A tyrosine on one helix of the DUF2513 domain-containing protein from Salibacterium offered an aromatic ring amid a patch of aliphatic side chains, with charged residues around the rim. A nanobody was modelled against this site and varied by swaps, each candidate being compared with the parent sequence, the best design up to that point. All structures and changes in binding were computed, and none was measured.

Target sequence: MNRELTRELLLLVDAVADGLLSFDLTEVTQIYLPDEDSATIDVHIDRIAESGLLQMKHDRVVGLSSAGREFLS

Starting nanobody: QVQLVESGGGLVQPGGSLRLSCAASGFTFSIIIMAWFRQAPGKEREGVSWLLTGPGSTTYVDSVKDRFTISRHNANNTVYLQMNMLKPEDTAIYYCAALAVTYEGGRRVPRWYWGQGTQVTVSS

Structure prediction before any mutation:
């Protein structure tokens, strides 16, 4: 797992999930990391979700899990 | 100096319309999201509508769908919120906000920047 890309994505999720009830994480990430291709972004988002780093509610990302926040520390 | 300045708030009767404007200036950073938030008395601040700067995609919270429209004027870096069919429940302070990419210690960090807010009151 690329730790710096993971850090950047978790910081983005943390920022966007605070108050925004719905967002397209791939689209937001593409603007945030314009030099990364979208297939790489999609694979990395899937890995982060499968690793339990995201807080989910009704199949939506609502923030970071405790593991996700621990990763940033 | 980064600055977001809202305007267009006021008092309006139920069923009326208002158009809020947000002028963004001083950003040397890439902006990811332009958004409108609102906070009613005794409630937590909530996102109302937001726009992704790249694709131009727009999103609305269900309570304002088909009544509010977010748009951007490319020539002057201004974002608007057209609010139609206003209800007393829409009464709140409306905040313009921008999520931008900053650099801290050489690393990318997304940061929210906030305007001071504009009051919208819907009352007979």
């Amino acid at each position: 797992m690329n730790r710096e890309l993971t850090r950047e994505l978790l910081l983005l999720v943390d920022a966007v999930a605070d108050g925004l009830l719905s967002f397209d994480l791939t689209e937001v990430t593409q603007i945030y990391l314009p030099d990364e291709d979208s297939a790489t972004i999609d694979v990395h988002i899937d890995r982060i979700a499968e690793s339990g780093l995201l807080q989910m509610k009704h199949d939506r990302v609502v923030g970071l899990s405790s593991a996700g926040r621990e990763f940033l520390s | 100096q980064v600055q977001l300045v809202e305007s267009g708030g006021g008092l309006v009767q139920p069923g009326g319309s208002l158009r809020l404007s947000c002028a963004a200036s001083g950003f040397t950073f890439s902006i990811i999201i332009m958004a409108w938030f609102r906070q009613a008395p005794g409630k937590e601040r909530e996102g109302v509508s937001w726009l992704l700067t790249g694709p131009g995609s727009t999103t609305y919270v269900d309570s304002v769908k088909d009544r509010f429209t977010i748009s951007r004027h490319n020539a002057n870096n201004t974002v608007y919120l057209q609010m139609n069919m206003l209800k007393p429940e829409d009464t709140a302070i409306y905040y313009c906000a921008a999520l931008a990419v900053t650099y801290e210690g050489g690393r990318r960090v997304p940061r929210w920047y906030w305007g001071q807010g504009t009051q919208v009151t819907v009352s007979s």

Numbering ran sequentially along each chain, without an antibody scheme. The tyrosine, target Y32, met the binder's CDR1 and CDR3 loops. CDR2 lay along the target from L20 to I31, and the binder's framework met target G19 and L20.

The T59→S candidate seemingly had about the same predicted affinity as the parent sequence. This CDR2 threonine had only grazed target S22, and serine made no lasting contact, so there was probably little to lose. The swap was not kept.

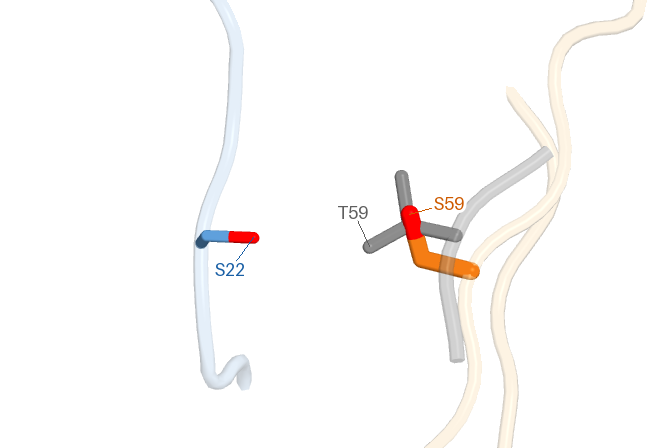
T59→S beside target S22, with the old side chain gray, the new one orange and target residues blue. Dashes in these pictures mark polar contacts in a single prediction; only those that persist from model to model count as bonds in the text.

W112→F, when placed in the parent sequence, shifted predicted binding sharply for the worse. The CDR3 tryptophan had hydrogen-bonded to the backbone of target A15 and rested against target L20. Phenylalanine, which has no side-chain donor, lay against target V16, L21 and F23 in a shifted pose, and binder F37 and W50 also lost target L20.

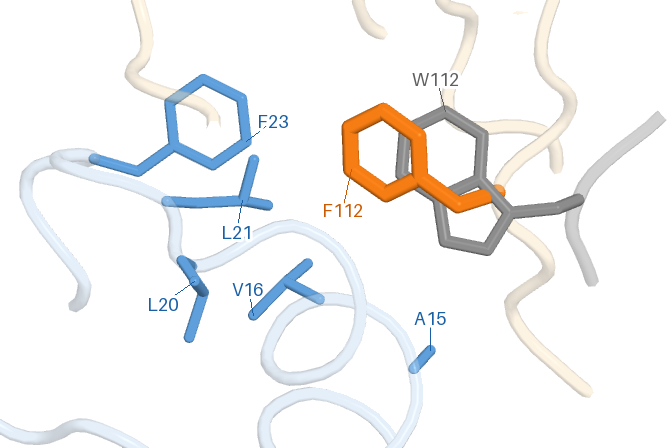
W112→F with target A15, V16, L20, L21 and F23.

After I32→Y + R108→H, the binder showed a large loss in computed affinity. In CDR1, the new tyrosine kept the isoleucine's contacts with target I31 and Y32. In CDR3, histidine gave up the arginine's salt bridge to target E8 and its backbone hydrogen bonds to target R7 and Y32. Those losses suggested a cause, although the paired swaps could not be judged separately.

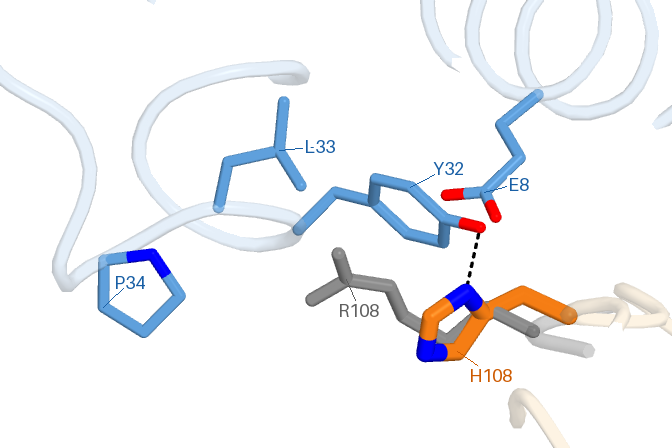
R108→H with target E8, Y32, L33 and P34.

When L52→W was introduced, the predicted verdict was severe impairment. The CDR2 leucine had fitted against target E27 and V28, whereas tryptophan reached target L20, V28 and I31. Nearby, binder W50 lost its hydrogen bond to target S22, as though the added bulk had displaced it.

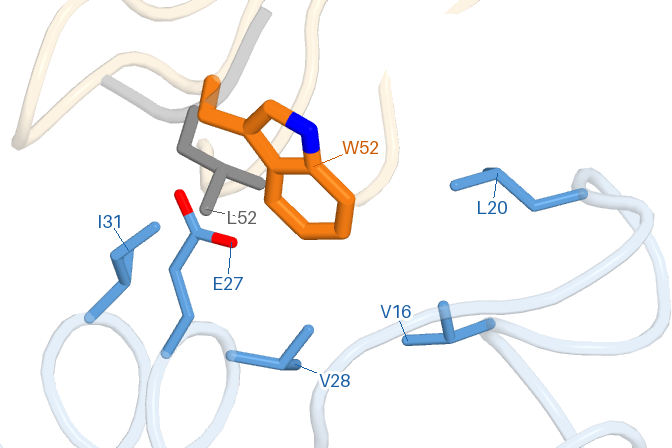
L52→W with target L20, E27, V28 and I31.

With P110→I installed, the nanobody was predicted to be an inferior binder. Either residue at this CDR3 position nestled among target L11, L12, A15 and Y32. However, binder R107 lost its salt bridge to target E4, and binder R108 its backbone hydrogen bond to target Y32. Proline restricts the backbone and may have held the loop in a useful shape.

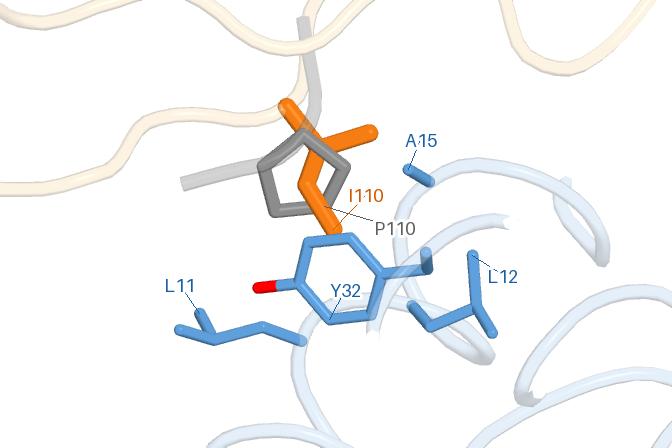
P110→I among target L11, L12, A15 and Y32.

The modelled affinity of the R107→Q candidate appeared level with that of the parent sequence, which stayed in place. The CDR3 arginine had paired with target E4 but also pressed against the like charge of target R7. Glutamine merely brushed target R7, so the lost attraction and the relieved repulsion may have cancelled.

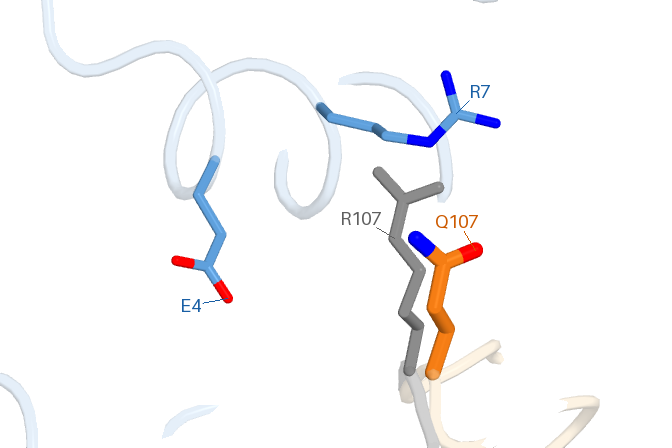
R107→Q near target E4 and R7.

Placing G54→S + R108→I in the parent sequence moved predicted binding unfavorably. Serine in CDR2 made fuller contact with target I31 than glycine had. Isoleucine retained a backbone hydrogen bond to target Y32 but could not pair with target E8. The missing charge was a plausible cause, though the serine's share remained unknown.

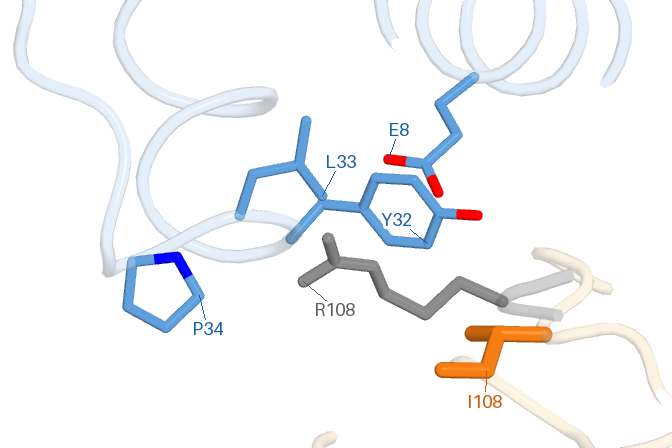
R108→I with target E8, Y32, L33 and P34.

After I32→L, computed affinity fell below that of the parent sequence. Both isomers touched target I31 and Y32 from CDR1, and the contacts did not explain the difference.

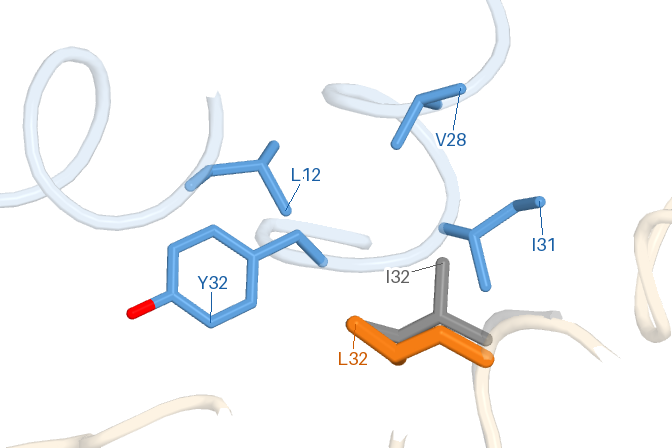
Binder I32→L with target L12, V28, I31 and Y32.

For L99→E + R107→L, the predicted verdict was heavy impairment. The candidate could not be placed reliably on the target, so its contacts were unknown. In the parent sequence, CDR3 residue L99 had skimmed target L12, A15 and V16. A carboxylate would be poorly solvated beside such nonpolar groups, but the loss of binder R107 may also have mattered.

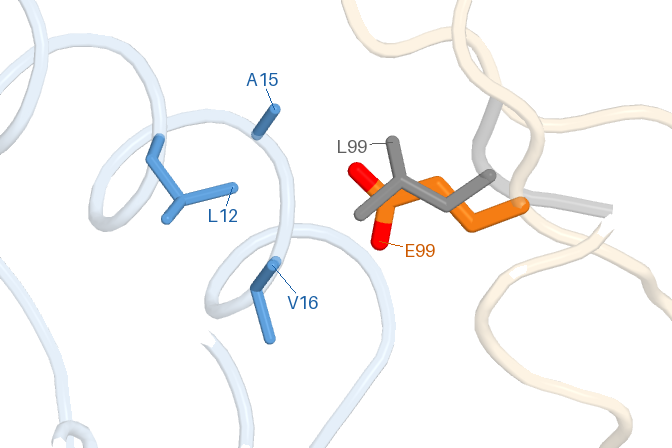
L99→E with target L12, A15 and V16.

With W50→Y installed, the nanobody was modelled as a roughly equivalent binder, and the swap was set aside. Tyrosine preserved the CDR2 contact with target L20 while dropping the tryptophan's hydrogen bond to the backbone of target S22. That bond therefore seemed dispensable.

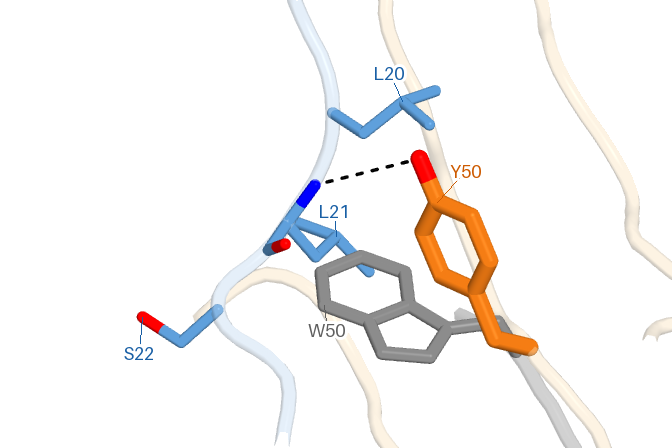
W50→Y beside target L20, L21 and S22.

The L52→V candidate seemed to match the parent sequence in predicted affinity and did not replace it. Valine stayed against target E27 but no longer reached target V28, while binder P55 traded target I31 for E27. The position apparently had room for a smaller side chain at little cost.

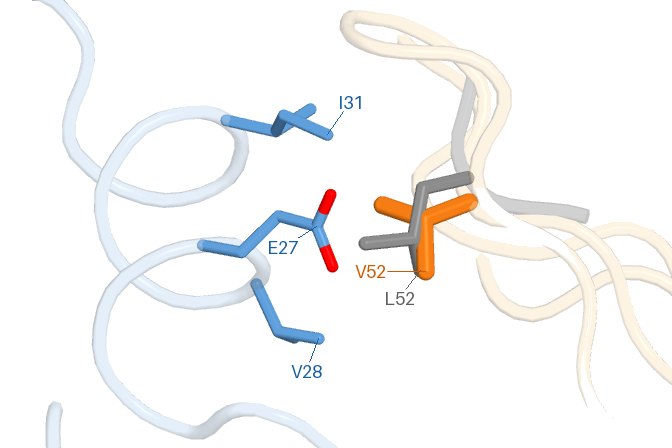
L52→V with target E27, V28 and I31.

W50→T, when placed in the parent sequence, left computed binding about where it was and was not retained. Even this small residue reached target L20, although the bond to target S22 was gone and binder F37 and W112 lost touch with target L20. An aromatic ring appeared unnecessary here.

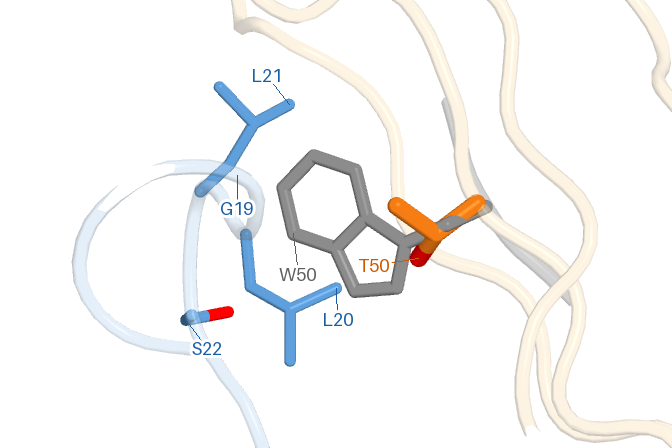
W50→T beside target G19, L20, L21 and S22.

After L52→T + V109→W, the binder showed a gain in predicted affinity. Threonine, similar in size to valine but bearing a hydroxyl, hydrogen-bonded to target E27 and leaned on target I31. In CDR3, valine had scarcely reached target Y32, whereas tryptophan settled against target L11. Either the polar bond or the added nonpolar contact could have helped, and both swaps entered the new parent sequence.

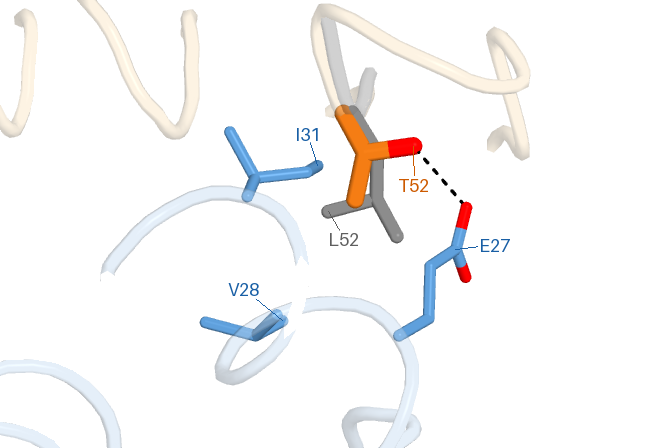
L52→T with target E27, V28 and I31.

When V101→A was introduced, the modelled verdict was improvement. Alanine kept this CDR3 position in contact with target Y32, and binder R108 gained a hydrogen bond to that tyrosine's backbone. Trimming the side chain may have let the loop seat more comfortably. The swap was carried forward into the parent sequence alongside T52 and W109.

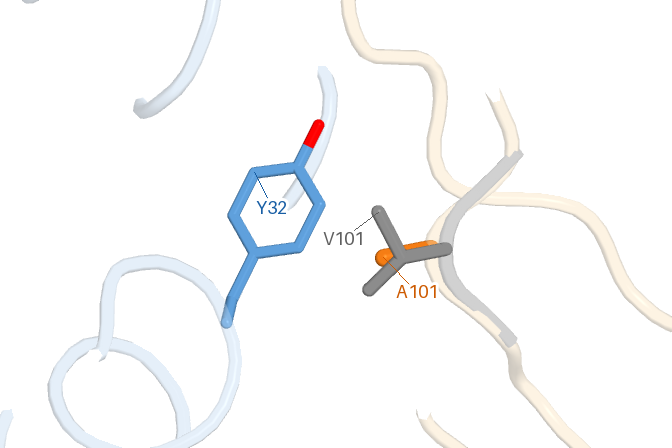
V101→A against target Y32.

With W112→F installed in this updated parent sequence, the nanobody was predicted to be a far poorer binder. Phenylalanine still touched target A15, but lost the hydrogen bond to its backbone and the contact with target L20. As in the starting design, an aromatic ring alone seemed insufficient.

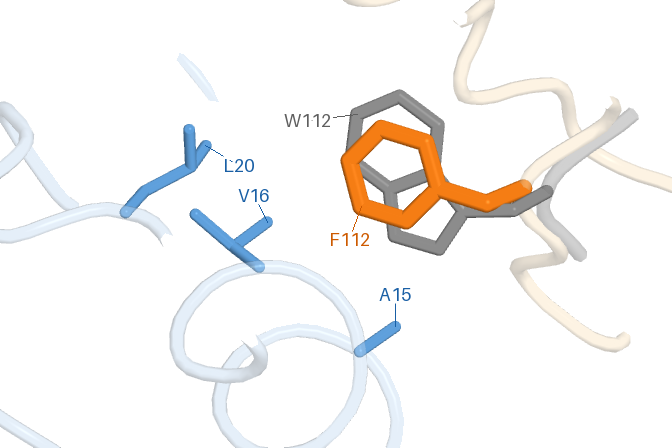
W112→F with target A15, V16 and L20.

The computed affinity of the W112→I candidate was much lower than that of the parent sequence. Isoleucine made only glancing contact with target A15, and binder R108 lost its backbone hydrogen bond to target R7. Together, the replacements suggested that this position needed the indole's reach, its NH donor, or both.

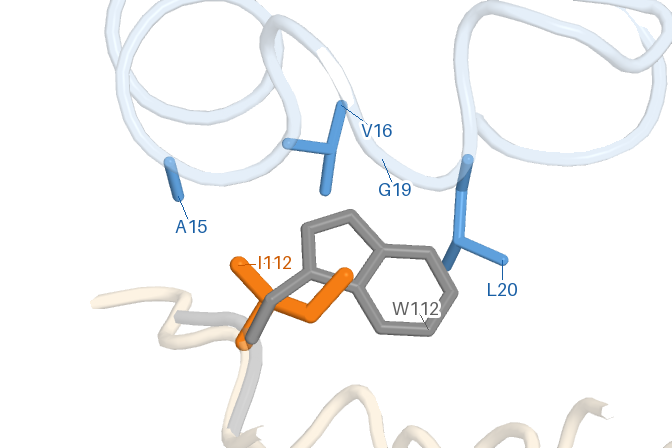
W112→I, with the old binder laid onto the new pose, near target A15, V16, G19 and L20.

P110→K shifted predicted binding strongly in the unfavorable direction. Lysine met the same target residues as proline, L11, L12, A15 and Y32, but binder I33 lost target L20 and V28, and binder W50 also left target L20. Both replacements of this proline removed its rigidity, and lysine probably paid further for bringing charge into nonpolar surroundings.

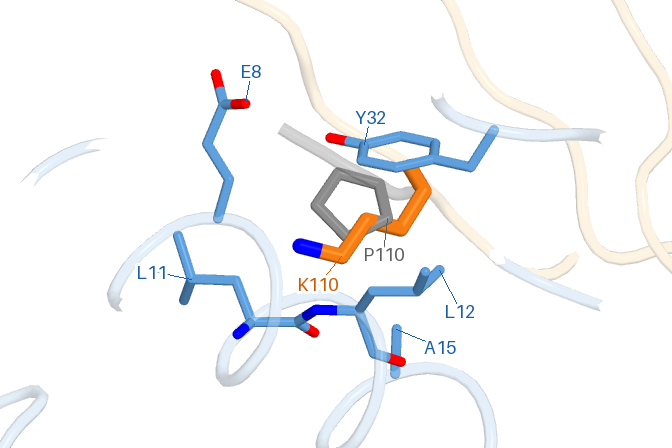
P110→K among target E8, L11, L12, A15 and Y32.

After R108→P, the binder showed a steep loss in modelled affinity. Proline lay against target Y32 and made a backbone hydrogen bond to it, but the salt bridge to target E8 and the bond to target R7 disappeared. Every replacement of this arginine had lost both, which suggested that they mattered, although proline could also have distorted the loop.

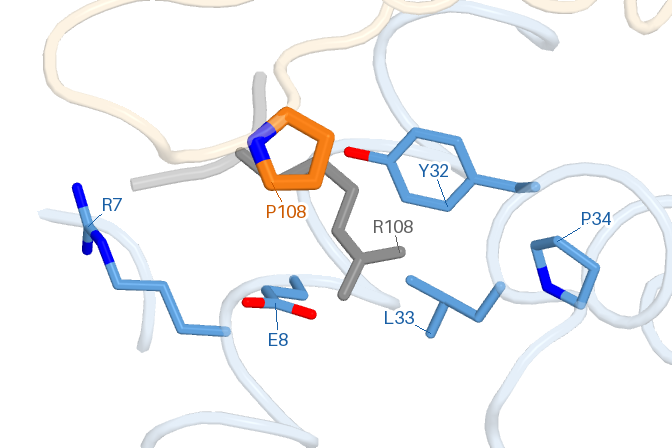
R108→P with target R7, E8, Y32, L33 and P34.

When L99→T was introduced, the predicted verdict was impairment. Leucine had lightly touched target L12, A15 and V16, and threonine brushed only V16. Binder I33 lost target V16, while binder T52 and P55 lost target I31, and new contacts elsewhere apparently did not compensate. The leucine may have supported the surrounding interface despite its own faint contacts.

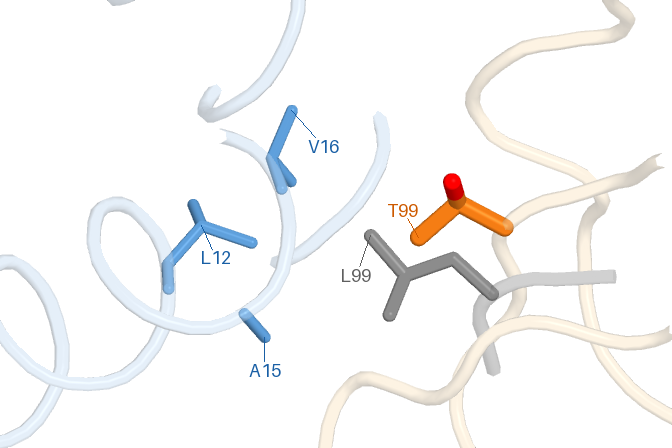
L99→T with target L12, A15 and V16.

The best design overall carried L52→T + V101→A + V109→W. It was predicted to bind far better than the starting nanobody, and its interface was modelled with confidence.

Final nanobody: QVQLVESGGGLVQPGGSLRLSCAASGFTFSIIIMAWFRQAPGKEREGVSWLTTGPGSTTYVDSVKDRFTISRHNANNTVYLQMNMLKPEDTAIYYCAALAATYEGGRRWPRWYWGQGTQVTVSS

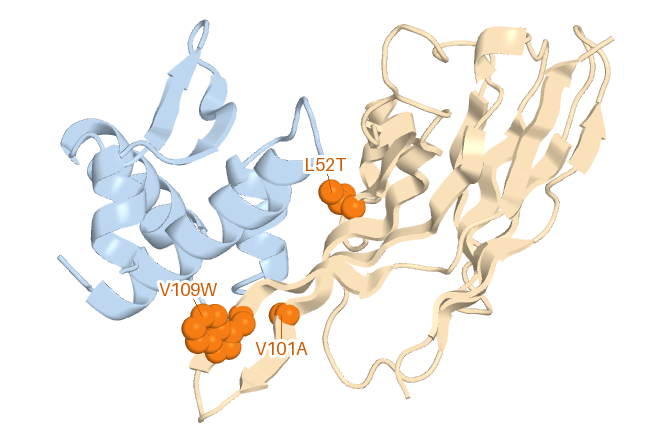
The final complex, with the target pale blue, the binder pale orange and the side chains changed by L52→T + V101→A + V109→W as orange spheres.

The predictions favored a binder anchored through CDR3, with arginine at 108 to pair with target E8, proline at 110 among target L11, L12, A15 and Y32, and tryptophan at 112 to bond with the backbone of target A15 and cover target L20. Beside target Y32, they preferred alanine to valine at binder position 101 and isoleucine to leucine at binder position 32. Binder T52, bonded to target E27, and W109, against target L11, were favored as a pair, and nonpolar leucine fared best at binder position 99.

Binder positions 50, 59 and 107 tolerated the single swaps tried. The predictions argued against great bulk at binder position 52, polar or charged side chains facing the nonpolar patch from 99 or 110, and any of the tested replacements for R108, P110 and W112.